# Side-chain swaps in a minibinder against a Siphonobacter sorting domain protein

The starting design is an 80-residue minibinder that lays two helices against its target, a secretion system C-terminal sorting domain-containing protein from Siphonobacter. All structures and outcomes described here are computed, and none comes from an experiment.

Target sequence, possibly a single domain: MKNFRYLLLALVFFACKKDKDPEIEKPEEPKKIYFTGITRTNTSGIIISTDSTDWKFNDTWVEQEEKLFSTTNETVCTTPHTHNIFAYPNPSDGIFSLYVKKDSATHVQIRLVDQDFKVILSRDTVFTGISLINVKATAPKDTIRMYYKFIDGTCVRKGHGDLLIQ

Starting design: DPALAALLDKLRDEFDDLQNEIAAYEHQVEAIEREMREHGHHHHNNHHDRKEIRELRKIIKILQKEAEVVMKAILAVQAA

Here is the predicted structure of the unmutated complex.
């Protein structure tokens, strides 16, 4: 009567289900972005209302998001910073200003994508200050996402901000 | 010009600080509006909450005007 507990546990583990092999099927469609809202800004860049997930530096990216950029698996910066980024006006007609504040040694990269991760705009160098961006001909009249990466030497800060194109 | 660059850095810091204040007060207004929706109509607190929202929106408007002045200064210094 001493070892029957051991046999019962072994039997339970044999009841574990296994997923079937998925490699026979075609690849699943890419994930879609599910937007929570936008941070609204006027033509002078002034905040009207905020979405708490937008224009921050605390993203953790999945593989599909990482693949938007050519560099991978960088160390995340943990030190304080005063960097900032946002777009105005938001909403816009596809012509907007991008405000960037960074240190001189910081490199900034951006990717604009639609809901299906189709790239609308790619920039590997963005300078401090205000840049005019025009995607009126290529962006859908919909919410789109900007992914941005701030590269501080050997570490990076990652974020996203959503824009409504009307 | 190092003096111009230092002035721009200071103006951008001031602008960002004003925008952070605006965002913080805007967040308080949204929290009150959410509470009003969840508690329904004839609650005694709705009068107090609407008064508080009006006062917060006055503060937000003042900060927005200040931030606009700072943005105009940034643009003017960049154009020089």
């Amino acid at each position: 009567m001493k070892n029957f507990r051991y046999l019962l546990l072994a039997l339970v583990f044999f009841a574990c289900k296994k997923d079937k092999d998925p490699e026979i099927e075609k690849p699943e469609e890419p994930k879609k972005i599910y937007f929570t809202g936008i941070t609204r800004t006027n033509t002078s860049g002034i905040i009207i209302s905020t979405d708490s997930t937008d224009w921050k530096f605390n993203d953790t990216w999945v593989e599909q998001e990482e693949k938007l950029f050519s560099t991978t698996n960088e160390t995340v910066c943990t030190t304080p910073h005063t960097h900032n980024i946002f777009a105005y006006p938001n909403p816009s007609d596809g012509i907007f200003s991008l405000y960037v504040k960074k240190d001189s040694a910081t490199h900034v990269q951006i990717r604009l994508v639609d809901q299906d991760f189709k790239v609308i705009l790619s920039r590997d160098t963005v300078f401090t200050g205000i840049s005019l961006i025009n995607v009126k001909a290529t962006a859908p009249k919909d919410t789109i996402r900007m992914y941005y990466k701030f590269i501080d030497g050997t570490c990076v800060r990652k974020g996203h901000g959503d824009l409504l194109i009307q | 010009d190092p003096a111009l660059a230092a002035l721009l850095d200071k103006l951008r810091d001031e602008f960002d600080d004003l925008q952070n204040e605006i965002a913080a007060y805007e967040h308080q207004v949204e929290a009150i509006e959410r509470e009003m929706r969840e508690h329904g109509h004839h609650h005694h607190n709705n009068h107090h909450d609407r008064k508080e929202i009006r006062e917060l929106r006055k503060i937000i408007k003042i900060l927005q005007k200040e931030a606009e002045v700072v943005m105009k200064a940034i643009l003017a210094v960049q154009a020089a």

On binder helix 1, R12, D13 and D16 gather around target K101, and F15 rests against target I46, F86 and Y99. Further along, Q19, I22 and E26 follow the target loop spanning S44 to T50. Helix 2 meets the same loop through Q64 and E68, while its M71 lies against target Y88 and I130. Each trial modifies the template, meaning the best design so far, and is compared with it.

## Both helices near the S44–T50 loop

Trial 1 combines I22F on helix 1 with Q64R on helix 2 and ranks far worse than the template. Originally, I22 touches target I47, while Q64 lies against target I46 and hydrogen bonds to the I47 backbone. The variant cannot be placed reliably on the target. Two larger side chains may crowd this loop, but their effects cannot be separated.

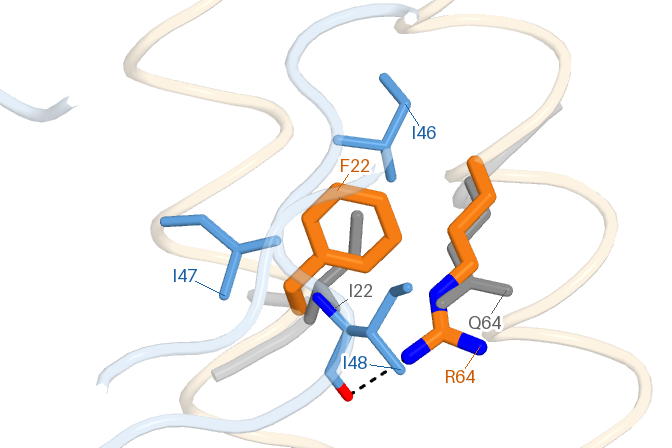
Binder swaps I22F and Q64R, with old side chains in gray, new ones in orange and target I46, I47 and I48 in blue. Throughout, dashed lines are the polar contacts of just the one model drawn; the discussion ignores those that don't recur across predictions.

Trial 2, V29I on helix 1, scores below the template. Neither valine nor the larger isoleucine keeps a steady contact with the target. Binder D16 gains packing against target Y99, but the contacts do not explain the decline.

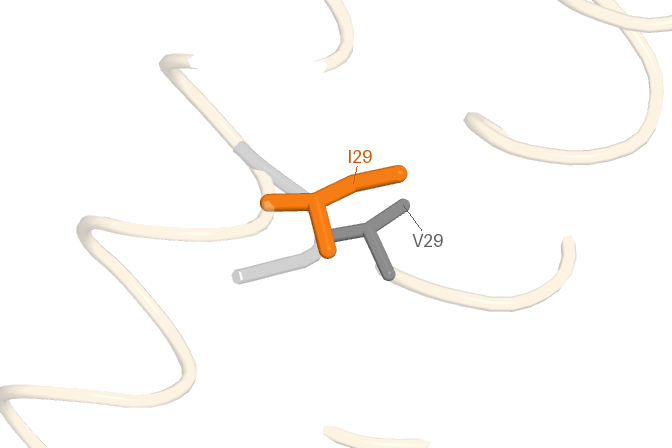
Binder swap V29I, with no target residue near enough to draw.

In trial 3, E68K on helix 2 is predicted to destabilize the complex severely. The glutamate lies against target S44 and I46, and with lysine no dependable binding arrangement emerges. The swap reverses the charge, but E68 has no salt bridge with the target to lose, so charge need not be the cause.

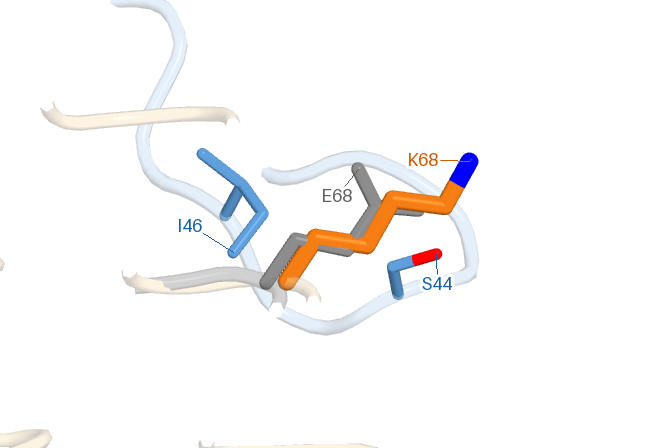
Binder swap E68K beside target S44 and I46.

## The strand residues N84, Y99 and K101

Trial 4 pairs R12A with D16T on helix 1 and is predicted to be strongly deleterious. Alanine still touches target K101, as arginine does. Threonine keeps the aspartate's hydrogen bond to target N84, but loses its packing there, its hydrogen bond to target Y99 and its salt bridge with K101. Binder Q19 also shifts from the target loop backbone toward N84 and F86. The neutral, branched threonine plausibly fits this polar site poorly, although R12A may share responsibility.

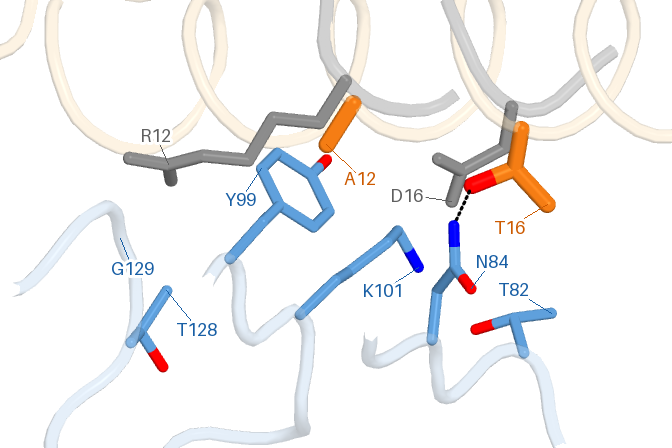
Binder swaps R12A and D16T near target N84, Y99 and K101.

## The two ends of the S44–T50 loop

Trial 5 introduces E26K on helix 1 and scores far below the template. The glutamate rests on target S49 and hydrogen bonds to both the backbone and side chain of target T50. The lysine variant has no reliable placement. Its long, positive side chain cannot accept hydrogen bonds and may be a poor match for this end of the loop.

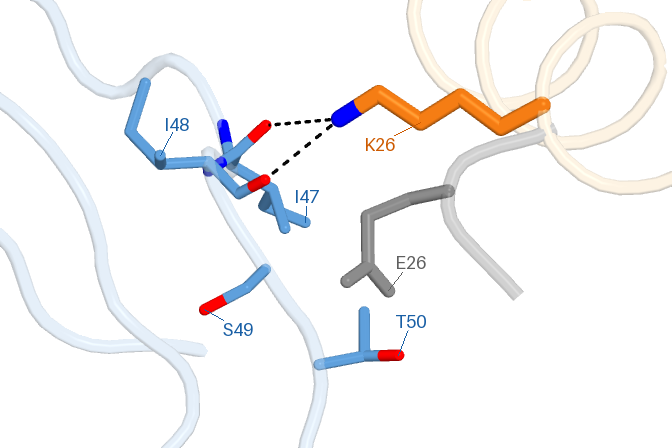
Binder swap E26K beside target I47, I48, S49 and T50.

Trial 6, E68V on helix 2, ranks far worse. The glutamate's packing against target S44 and I46 again gives way to an uncertain binding arrangement. Since both a positive and a small hydrophobic replacement fare badly, the combination of reach and polarity in glutamate may matter here.

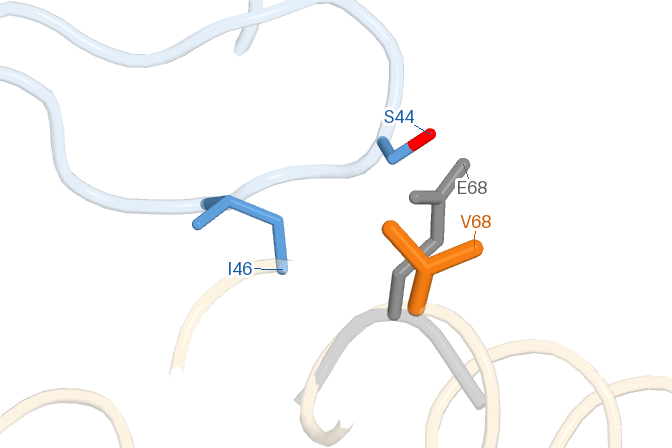
Binder swap E68V, overlaid on the template's pose, with target S44 and I46.

## The patch around Y99 and G129

In trial 7, R12M on helix 1 is predicted to stabilize the complex, and the variant becomes the template. Where arginine touches only target K101, methionine lies against Y99, K101 and G129, and a backbone hydrogen bond to Y99 appears. Binder D16 and M71 also gain packing against Y99. A flexible, uncharged chain probably suits this aromatic surface and avoids placing like charges together. The gain comes despite the loss of the D16 salt bridge and of loop packing by binder I22 and E26.

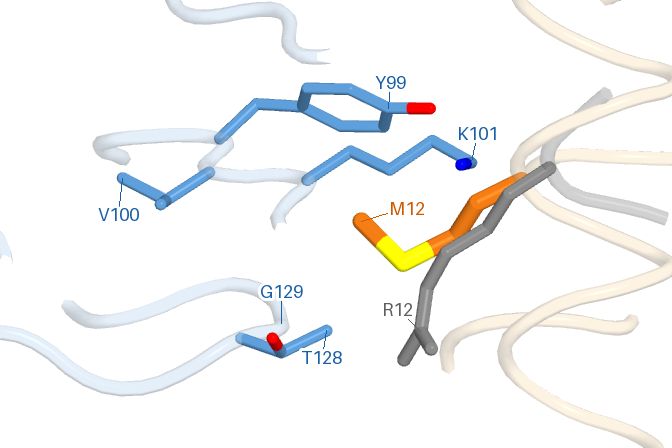
Binder swap R12M among target Y99, V100, K101, T128 and G129.

## Helix 1 opposite S49 and T50

Trial 8 makes E26V and H27E together and scores above the template, so both swaps are carried forward with M12. Beforehand, E26 only grazes target I48, and H27 only grazes target T50. Afterward, V26 sits against target S49 and T50, and E27 against T50. Binder E30 gains hydrogen bonds to T50, and binder I22 regains target I47. A compact valine may let the helix settle closer to the loop, but neither swap is tested alone.

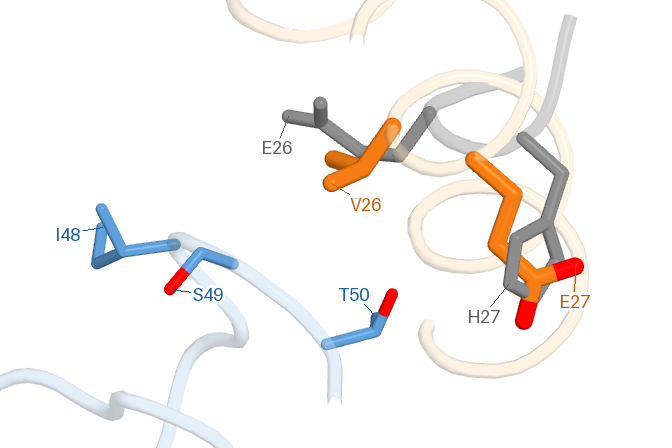
Binder swaps E26V and H27E beside target I48, S49 and T50.

Trial 9, A24P with E30Q, is predicted to be neutral, and the template stands. Binder position 24 has no steady target contact with either residue. Q30 keeps the glutamate's contact with target S49 and its bond to the T50 backbone, but drops the bond to the T50 side chain. That bond therefore appears dispensable. Proline usually strains a helix, yet the pair shows no net penalty.

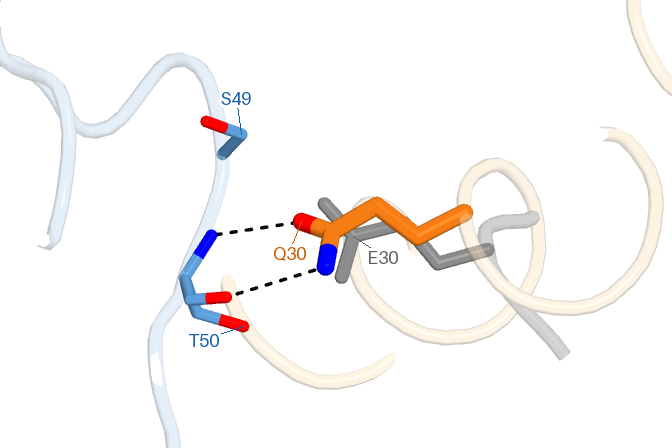
Binder swap E30Q beside target S49 and T50.

With E27D, trial 10 ranks about level with the template and is not retained. The shorter acid trades packing against target T50 for a hydrogen bond to it, apparently an even exchange.

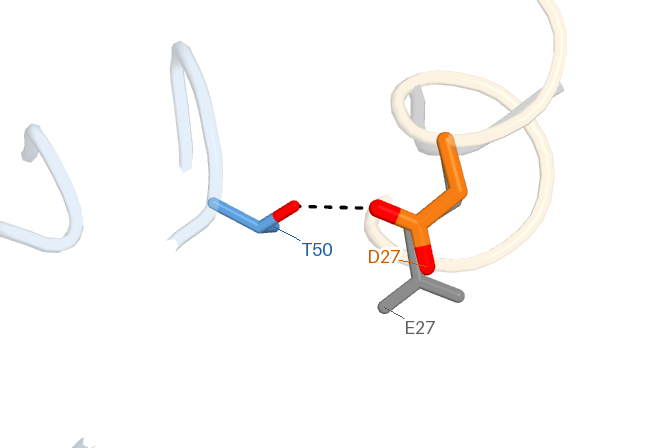
Binder swap E27D next to target T50.

## Helix 1 opposite Y99 and K101

Trial 11, M12I, is predicted to be deleterious. Isoleucine preserves the backbone hydrogen bond to target Y99 and the packing against target Y99, K101 and T128, but does not reach G129. Binder D16 recovers its salt bridge with K101 while losing packing against Y99, and binder I22 and M71 lose loop contacts. A shorter side chain that branches near the backbone seems to fill this patch less well than methionine.

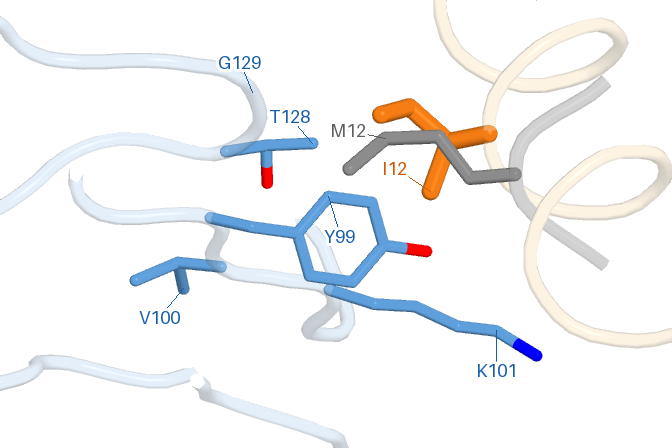
Binder swap M12I among target Y99, V100, K101, T128 and G129.

## The edge at T50

In trial 12, E27G scores about the same as the template, which is kept. Glycine gives up the glutamate's packing and only brushes target T50, while binder A67 and E68 gain contact with target I46. Either the side chain at position 27 contributes little, or these shifts compensate for its removal.

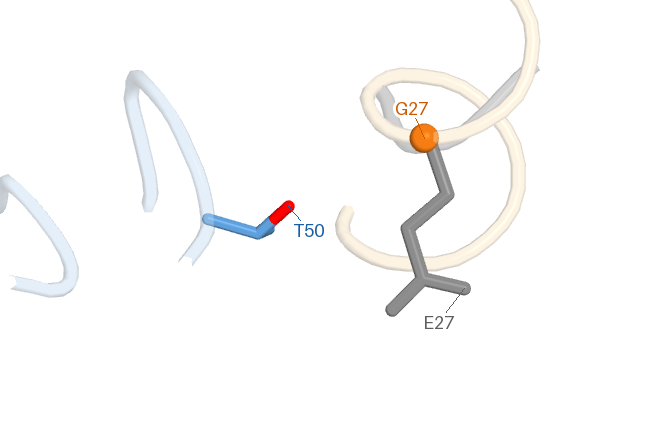
Binder swap E27G next to target T50.

Trial 13 makes E27T, which is predicted to be neutral and is not adopted. A hydrogen bond to target T50 replaces the packing there, and binder D9 gains a salt bridge with target K101. With glutamate, aspartate, glycine and threonine ranking alike, position 27 appears permissive.

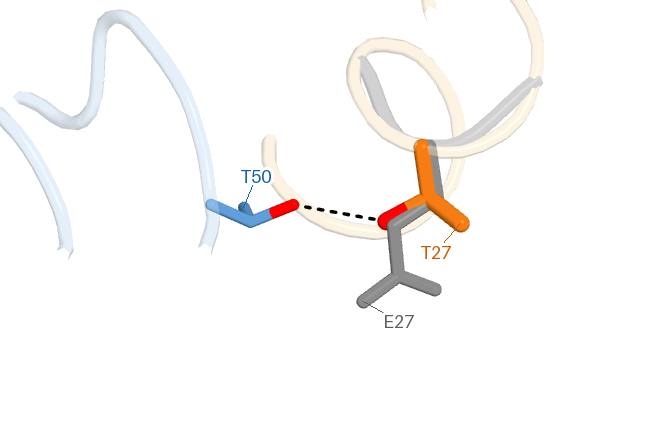
Binder swap E27T next to target T50.

## The surface from I47 across F86 to Y99

Trial 14 combines M12L and Q19I on helix 1 and ranks far below the template. Leucine retains target Y99 and G129 but loses K101 and T128. Isoleucine cannot form the glutamine's hydrogen bonds to the backbone of target G45 and I47, and it leaves I47 for target F86. Binder F15 and I22 also lose loop contacts. Reduced coverage at position 12, a looser hold on the loop, or both could account for the drop.

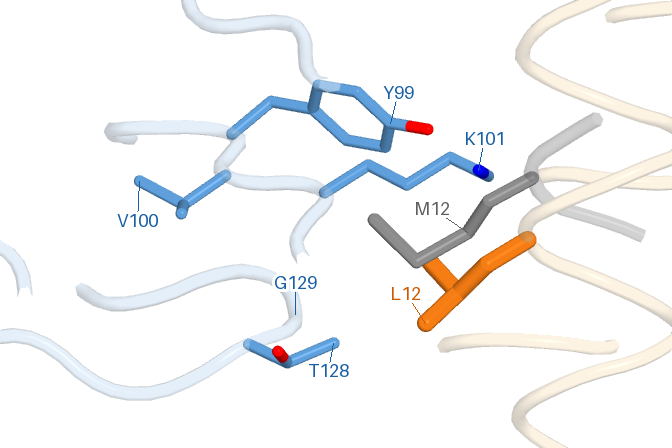
Binder swap M12L among target Y99, V100, K101, T128 and G129.

Trial 15 pairs L8I with Q19H and scores level with the template, which stays in place. Binder position 8 goes from a marginal contact with target T128 to no steady contact. Histidine loses the glutamine's bonds to the loop backbone but remains against target I47 and adds target F86. Those bonds thus seem replaceable when the side chain still reaches the loop.

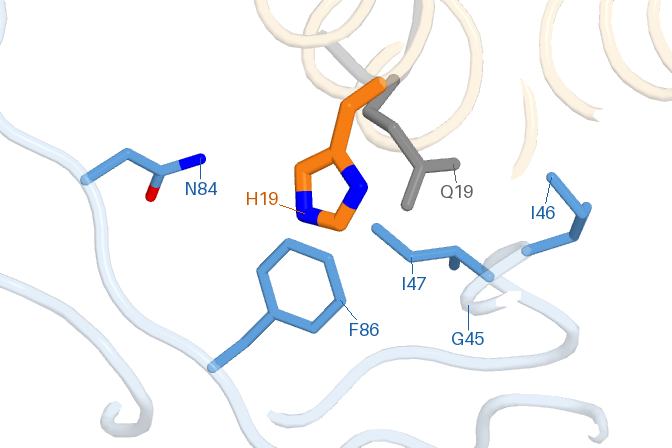
Binder swap Q19H near target G45, I46, I47, N84 and F86.

In trial 16, F15A with Q19R is predicted to be neutral and is not carried forward. The phenylalanine's packing against target I46, F86 and Y99 shrinks to a glancing contact with Y99. Arginine, like histidine, gives up the backbone bonds and spans target I47 and F86, while binder I74 and Q78 gain contacts at target I130 and G129, respectively. The long arginine may offset the missing ring, though the paired swaps leave this unresolved.

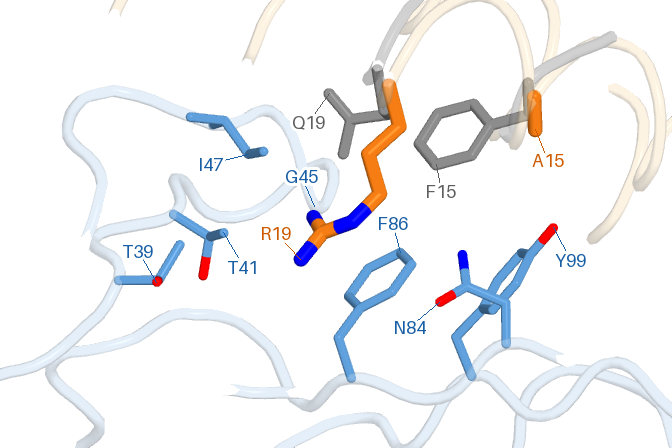
Binder swaps F15A and Q19R near target G45, I47, N84, F86 and Y99.

## The interface as a whole

The best design is the trial 8 variant, carrying R12M, E26V and H27E. It ranks far better than the starting design, and its interface is predicted with confidence.

Final design: DPALAALLDKLMDEFDDLQNEIAAYVEQVEAIEREMREHGHHHHNNHHDRKEIRELRKIIKILQKEAEVVMKAILAVQAA

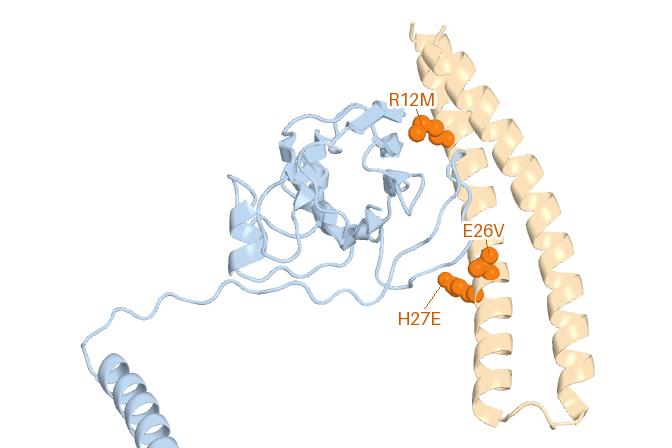
The final complex, with the target in pale blue, the binder in pale orange and side chains that differ from the start as orange spheres.

Against the target's strands, the predictions favor a long, unbranched, nonpolar side chain at binder position 12, with methionine covering target Y99, K101, T128 and G129. Acidic residues sit alongside it: binder D13 pairs with K101, and binder D16 hydrogen bonds to target N84 and Y99. Binder F15, M71 and L75 supply hydrophobic packing, and Q78 bonds to the target I130 backbone, although none of these four is tested alone.

Along the target's S44–T50 loop, the favored design has I22 and a compact V26 for packing, glutamate at 30 (glutamine is tolerated) and Q64 for backbone hydrogen bonds, and glutamine at 19. Histidine or arginine at 19 is tolerated in the pairs tested, both staying against target I47. Position 27 accepts varied side chains.

The predictions argue against isoleucine at binder position 12, lysine at 26, isoleucine at 29, and lysine or valine at 68, even though E68 has no steady target contact in the final complex. They also disfavor I22F with Q64R, R12A with D16T, and M12L with Q19I, each judged only as a pair.